The target was the plasmid stabilization system protein ParE from Dyadobacter.

Target sequence: MEVEIRPVVVSDLAIESLENIYTYGLETFSYASATLFIEELYVRINQLSVEYFHHPICRFVPTKTGIYRNLQHGKYLVVYRVKPERVEVLNIIHSSRSPSKIKATRKIKI

Starting minibinder sequence: MKRRRRRRRKKILEDLEEMLPGILARSAAQARKKGLSDDDIDKVIDQFIEFFAQIIAKARERL

The two are predicted to dock like this:
């Protein structure tokens, strides 16, 4: 059981995804709705600093150590990797995306 | 094409900077609700400030 606080870092791809999710929200919904959605997403990503083992192992990137996990926020899947020294958010992918897109996250470098 | 993308990124960055106080308040409130000690809440807030600084820096690099 891991109770220690680990810093959360994000990949360049995850940054782009966050921008696209917010932009999509602004184009599709109200400013208030898009803002609430993205604010809550940022809060939940930061909570990974404590809760990095509280979310399911990513079944599309199975490893013996189970370091790849995902957090679902609305229709999006935050794919992250747990390291001893930090939590690495690799990408944020719409949950309807193909398994191969999700599997490709293991190649993302931070 | 690049001008439109950069203008969009600049707006996102500005919105993000305006969201920070509210996000910090929510993060602290949720940590308290989950029963974290004051010391652990302070650590979570410090981590979030560093996390958000990383987000801002990366967003600026993409302009």
């Amino acid at each position: 059981m891991e109770v220690e606080i680990r810093p959360v870092v994000v990949s360049d791809l995850a940054i782009e995804s966050l921008e696209n999710i917010y932009t999509y929200g602004l184009e599709t919904f109200s400013y208030a709705s898009a803002t609430l959605f993205i604010e809550e997403l940022y809060v939940r990503i930061n909570q990974l600093s404590v809760e990095y083992f509280h979310h399911p192992i990513c079944r599309f990137v199975p490893t013996k150590t189970g370091i790849y996990r995902n957090l679902q926020h609305g229709k999006y899947l935050v794919v992250y990797r747990v390291k001893p020294e930090r939590v690495e958010v690799l990408n944020i992918i719409h949950s309807s995306r193909s398994p191969s897109k999700i599997k490709a996250t293991r190649k993302i470098k931070i | 094409m690049k001008r439109r993308r950069r203008r969009r990124r600049k707006k996102i960055l500005e919105d993000l900077e305006e969201m920070l106080p509210g996000i910090l308040a929510r993060s602290a409130a949720q940590a308290r609700k989950k029963g974290l000690s004051d010391d652990d809440i302070d650590k979570v807030i410090d981590q979030f400030i560093e996390f958000f600084a990383q987000i801002i820096a990366k967003a600026r690099e993409r302009l």

Nothing was tested at the bench: all structures and effects on binding were computed predictions.

Step 1 made the binder edits R8T, K43L, Q54K and R62Y, which were predicted to be harmful relative to the starting design, the initial reference. All four positions lost steady contact. Binder R8 had rested against target T23, and binder K43 against target I5. Binder Q54 had hydrogen-bonded to the backbone of target V8 and V10, while binder R62 had formed a salt bridge with target E19. Any of these losses could have mattered, and the edits were dropped.

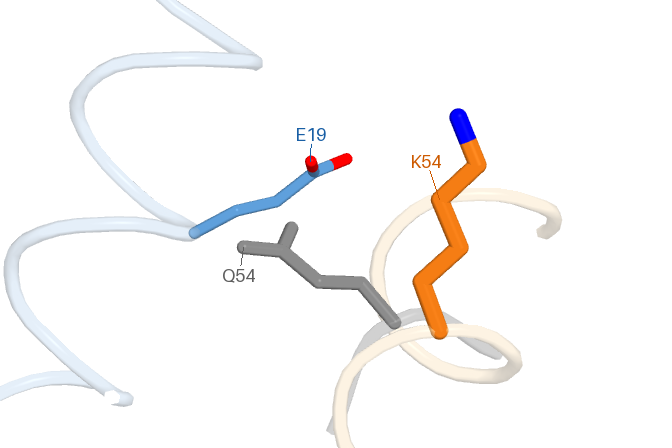
Q54K with target E19, the old binder laid onto the new pose; the old side chain is gray, the new one orange and the target blue. The close-ups each come from a single predicted structure, whose polar contacts are dashed; the discussion ignores those that don't recur across predictions.

Step 2 paired I12L with E18D, and this too was predicted to be harmful. Binder L12 lay against target E19 and Y22 just as isoleucine had, and binder D18 lost only a marginal touch on target Y31. The contacts did not explain the decline. The reference stood.

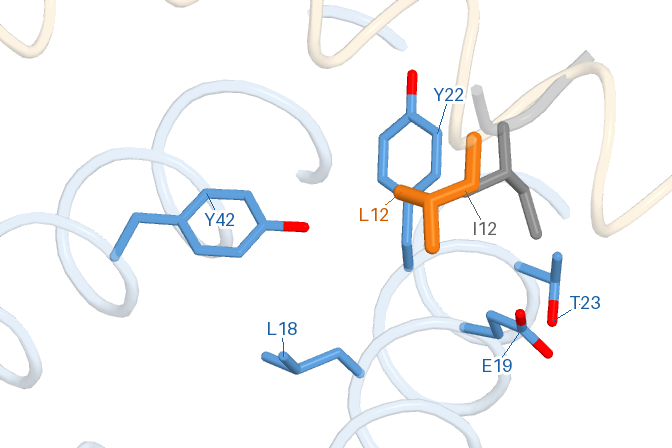
I12L with target L18, E19, Y22, T23 and Y42.

In step 3, M19Y and Q54F were predicted to be very harmful and were discarded. The variant could not be placed reliably on the target. Binder M19 had fitted among target Y22, T35, I38 and E39, where a rigid ring may fit less easily, and phenylalanine at binder position 54 lacked glutamine's hydrogen-bonding amide.

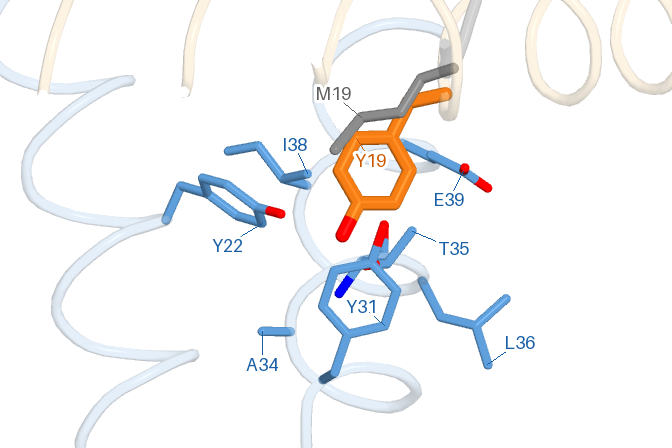
M19Y laid onto the earlier pose, with target residues including Y22, T35, I38 and E39.

Step 4 combined R9F, D15E, K34E and F48W, a set predicted to be strongly harmful. Binder W48 spread from target N46 onto Y42 and V43, and binder E15 shifted its hydrogen bond from target Y22 to Y31. However, binder positions 9 and 34 lost their salt bridges to target E19 and E51. Removing positive charge opposite an acidic surface may have outweighed the added packing. Nothing was kept.

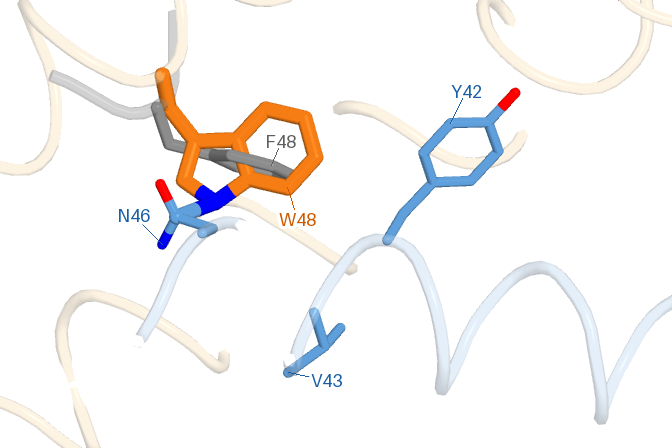
F48W with target Y42, V43 and N46.

D15M, R26N, K34I and R62E followed in step 5 and were predicted to be very harmful, leaving the reference in place. Binder M15 could not hydrogen-bond to target Y22 as aspartate had. Binder positions 26, 34 and 62 gave up salt bridges to target E39, E51 and E19, respectively. A new bridge from binder R5 to target E16 apparently did not compensate.

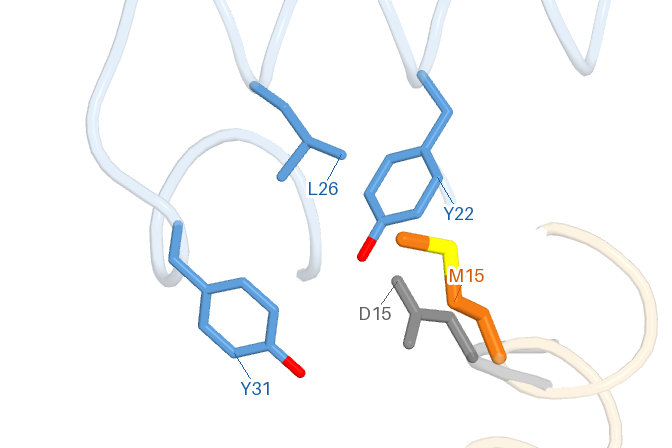
D15M with target Y22, L26 and Y31.

For step 6, R9A and Q54S together were predicted to be harmful, and neither was retained. Binder A9 had no charge to pair with target E19. Binder S54 was still polar but lost the hydrogen bonds to the backbone of target V8 and V10, probably because serine was too short to reach that strand.

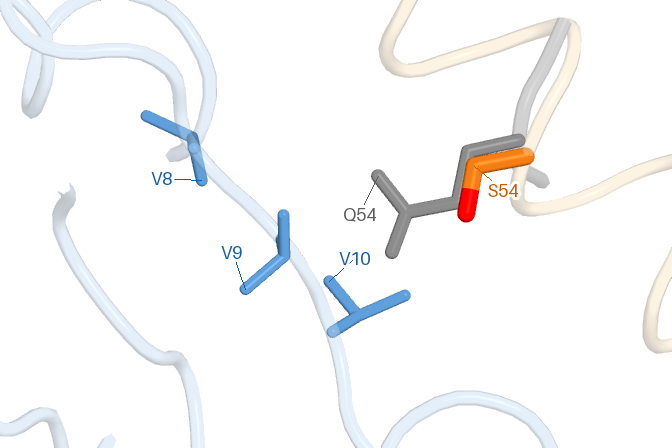
Q54S with target V8, V9 and V10.

Step 7 introduced L16K, I23T, Q47H and Q54Y, which were predicted to be severely harmful and were set aside. No dependable binding arrangement emerged. In the reference, binder L16 and I23 had both leaned on target Y42, so making them charged or polar may have disrupted that packing. The edits also removed binder Q54's amide and altered the residue facing target I5 and P7.

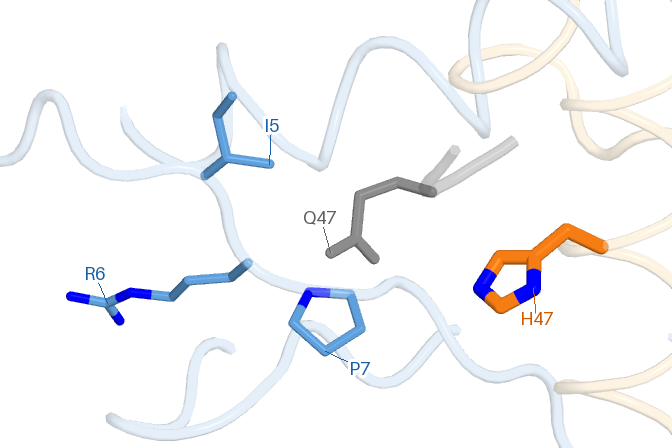
Binder Q47H laid onto the earlier pose, with target I5, R6 and P7.

The edits of step 8, D15N, L16F, I23E and R26K, were predicted to be harmful. Binder N15 hydrogen-bonded to target Y22 and Y31, and binder F16 still met target Y42. But binder E23 kept only target V43 of isoleucine's partners, binder K26 lost the bridge to target E39, and binder M19 shed most of its packing. A carboxylate near target E39 may have unsettled this region. The reference was unchanged.

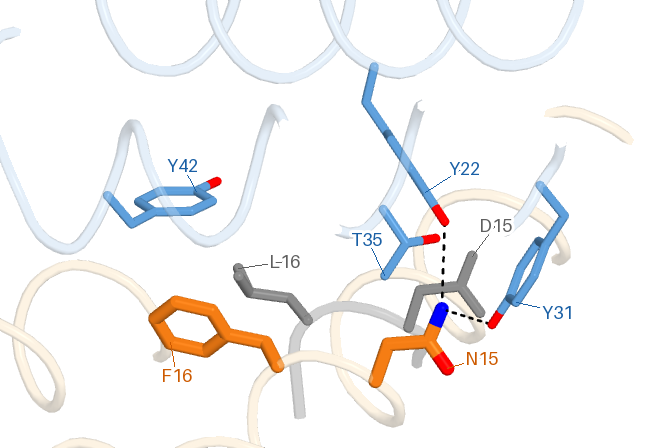
D15N and L16F with target Y22, Y31, T35 and Y42.

Step 9 brought I12N, R26F, K34H and Q54L, predicted to be very harmful and likewise dropped. The modelled complex was too uncertain for its contacts to be read. The replaced side chains had supplied packing against target Y22, salt bridges to target E39 and E51, and hydrogen bonds to the target strand, so no single cause could be identified.

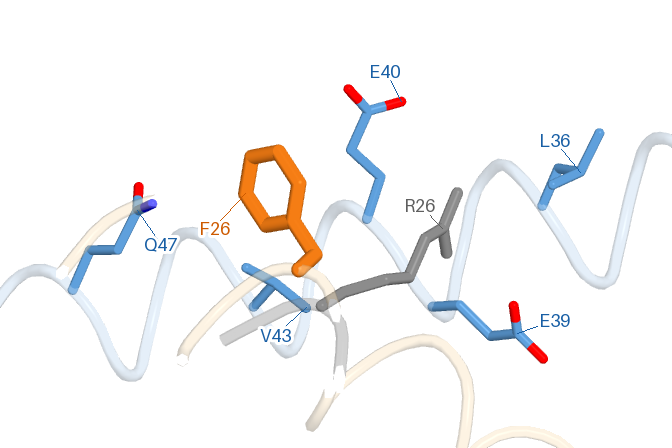
R26F laid onto the earlier pose, with target L36, E39, E40, V43 and Q47.

In step 10, I23R with I55V was predicted to be harmless, leaving the design about level with the reference. Binder R23 left target Y42 but formed a salt bridge with target E39, while binder R26 switched to target E40. Binder V55 lost target V10 and kept target I15 and Y42. Gains and losses may have balanced, and the pair was not adopted.

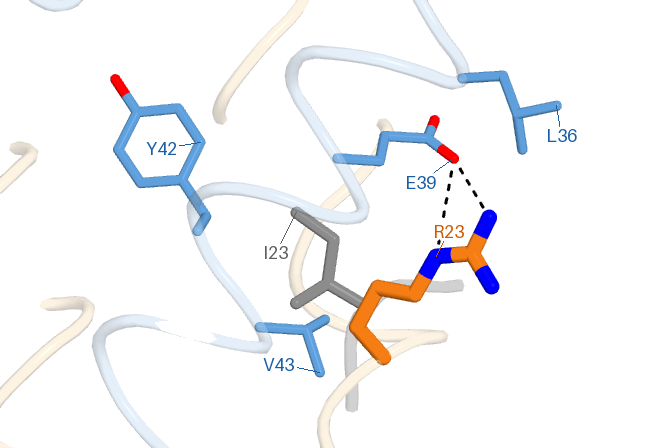
I23R with target L36, E39, Y42 and V43.

Step 11 made the binder edits L36Y and Q47N, which were predicted to be helpful. Binder Q47 had lain against target I5 and P7; the shorter asparagine kept the I5 contact and hydrogen-bonded to target N46 and S49. In the binder's loop, Y36 grazed target V50 and E51, where leucine had made no lasting contact. The new hydrogen bonds offered a plausible explanation, although neither edit was tried alone. This design became the reference.

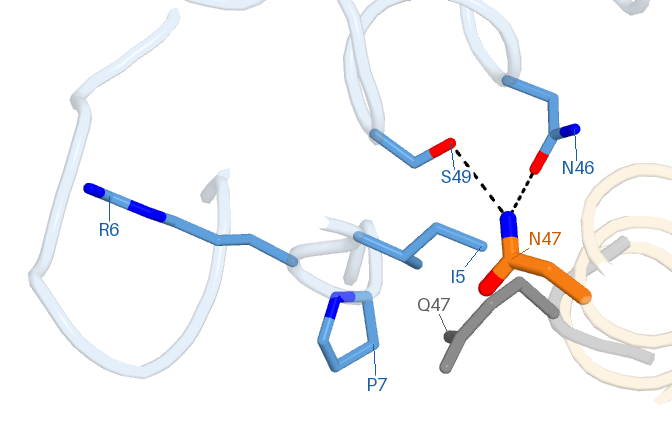
Binder Q47N with target I5, R6, P7, N46 and S49.

Applied to that design in step 12, K34E and Q54N were predicted to be harmful and were not kept. Binder E34 placed a negative charge near target E51, replacing a salt bridge with likely repulsion. Binder N54 retained an amide but, being one carbon shorter, seemed unable to reach the backbone of target V8 and V10 for hydrogen bonding.

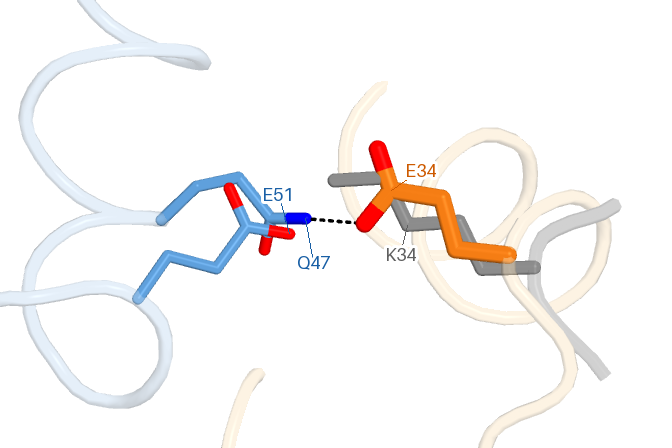
K34E with target Q47 and E51.

Step 13 tried R8N, M19S, R26A and Q54K, a combination predicted to be highly harmful. Binder N8 still met target T23, but binder S19 only brushed target E39, vacating the largely nonpolar patch that methionine had covered. Binder A26 could not bridge to target E39, and binder K54 lost the strand hydrogen bonds. Both binder helices thus gave up contacts, and the reference stayed.

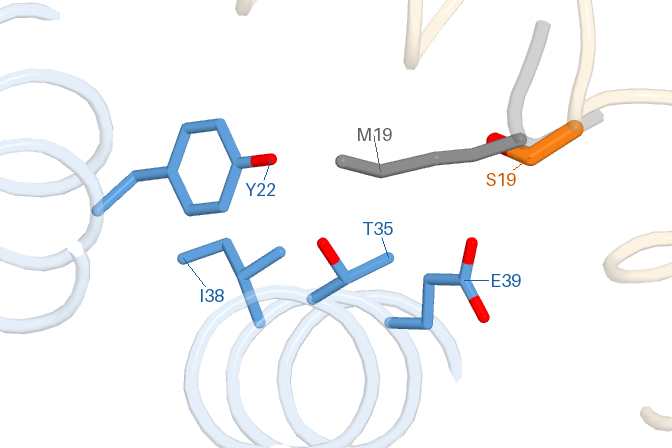
M19S with target Y22, T35, I38 and E39.

D15E, N47F, F51V and I55M, in step 14, were predicted to be very harmful and were rejected. Binder E15 and M55 preserved their predecessors' contacts. Binder F47 lay along target I5, R6 and P7 but forfeited the hydrogen bonds to target N46 and S49. Binder V51 scarcely reached the target, whereas phenylalanine had nestled among target V8, I45 and N46, suggesting that the smaller side chain left a gap.

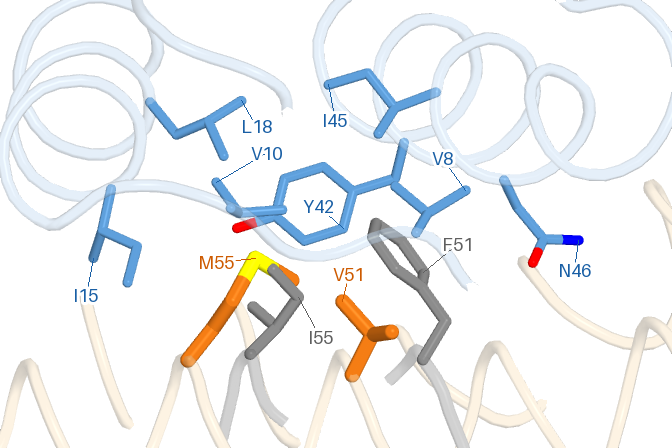
I55M and F51V with target V8, V10, I15, L18, Y42, I45 and N46.

Step 15 shortened two side chains with V44A and R62A, which was predicted to be strongly harmful. Binder position 44 touched the target only lightly before and after. Binder R62 had lain across target I15, E16 and E19, forming a salt bridge with the last, and alanine kept none of this. That was the clearest loss, though binder N47 also lost its hydrogen bond to target N46. Neither edit was carried forward.

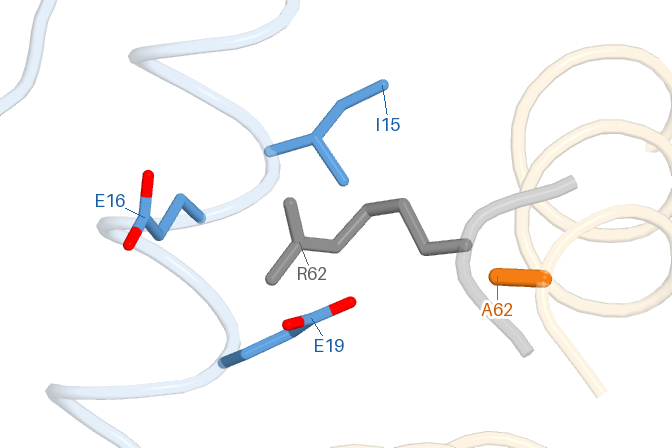
R62A with target I15, E16 and E19.

Step 16 combined L20E, R26K, D40T and I55V, and the set was predicted to be helpful. Binder K26 preserved the salt bridge to target E39, and binder V55 stayed against target I15 and Y42 while losing target V10. Binder T40 loosened its contact with target V3, and binder position 20 remained off the interface. Elsewhere, binder K34, K43 and F52 regained packing against target E51, I5 and Y42, respectively. The edited residues' own contacts did not explain the gain, which may have reflected a small resettling of the helices. All four edits entered the new reference.

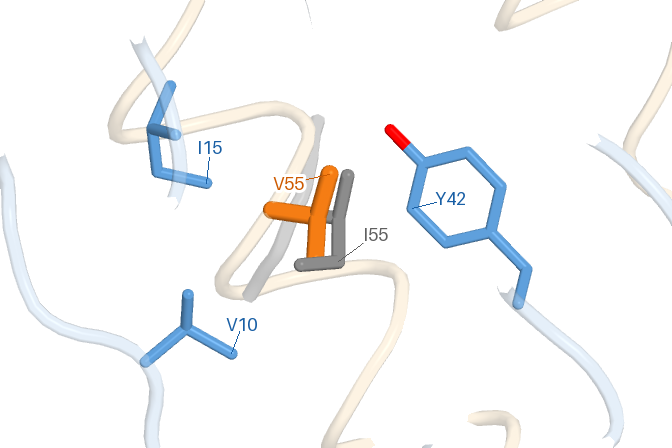
I55V with target V10, I15 and Y42.

In step 17, Q30N and K43Q were predicted to be harmless, with essentially no change. Binder position 30 moved from target Q47 to target V43. Binder Q43 rested on target I5 as lysine had, suggesting that this contact needed no charge. The reference was retained.

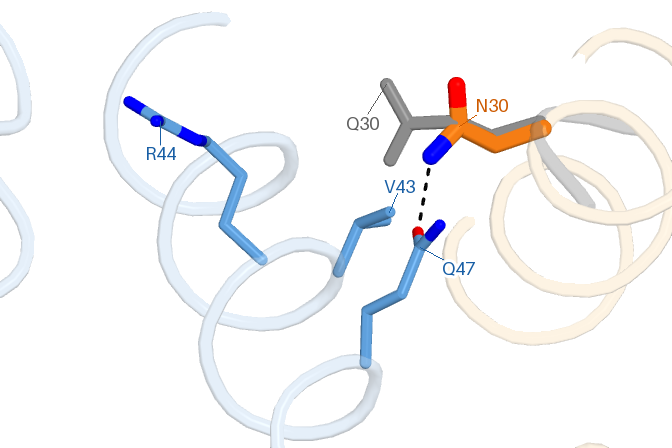
Q30N with target V43, R44 and Q47.

Step 18 made R9K, D15I, K43Y and F48R, which were predicted to be very harmful and were dropped. Contacts at binder positions 9 and 43 changed little. Binder I15 lost the hydrogen bond to target Y22, and binder R48 stayed beside target N46 without the earlier backbone hydrogen bond. Binder M19 and F51 also slipped off target Y22 and Y42, respectively, so the disturbance appeared to extend into the central packing.

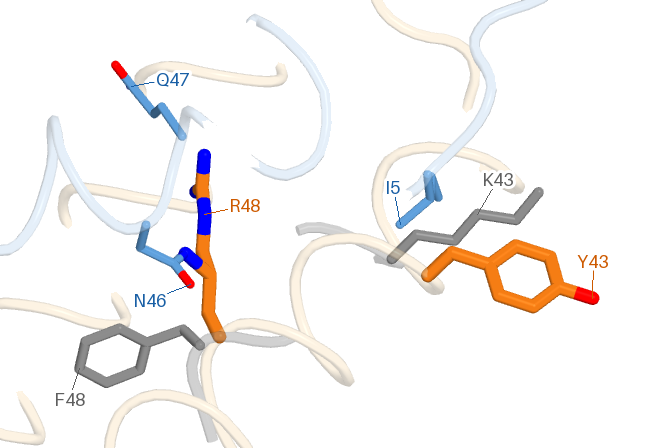
F48R and K43Y with target I5, N46 and Q47.

The best design overall came from step 16. It carried L20E, R26K, L36Y, D40T, Q47N and I55V, had a confidently modelled interface, and was predicted to be far better than the start.

Final sequence: MKRRRRRRRKKILEDLEEMEPGILAKSAAQARKKGYSDDTIDKVIDNFIEFFAQVIAKARERL

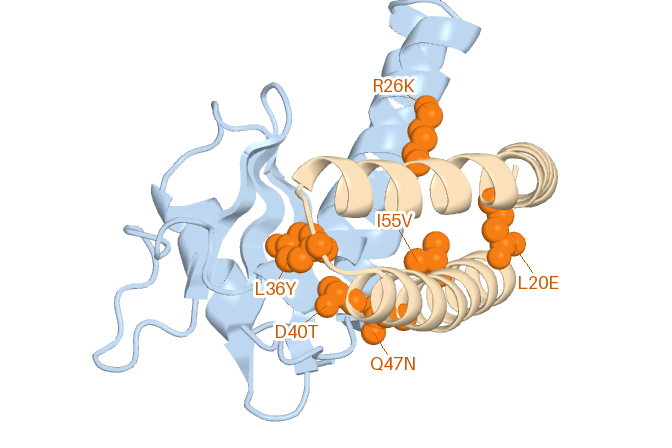
The final complex, with the target pale blue, the binder pale orange and side chains that differ from the start as orange spheres.

The predictions favored a hydrophobic center, with binder M19 against target Y22, T35 and I38, binder F48 against target N46, and binder L16, I23, F51, F52 and V55 around target Y42. Polar contacts framed it: binder D15 bonded to target Y22, binder Q54 to the backbone of target V8 and V10, and, in the final complex, binder Y36 to target E51, while binder N47 sat against target S49. The target's acidic residues favored positive partners, with binder R8, K26, K34, K58 and R62 facing target E27, E39, E51, D12 and E19, respectively.

Because edits always came in groups, the lessons for single positions remained inferences. The binder appeared to tolerate arginine at 23, asparagine at 30, glutamine at 43, and either isoleucine or valine at 55. The predictions disfavored designs that replaced binder D15 or Q54, exchanged binder M19 for a tiny or aromatic residue, altered binder F48 or F51, or removed the positive charge at binder positions 26, 34 or 62.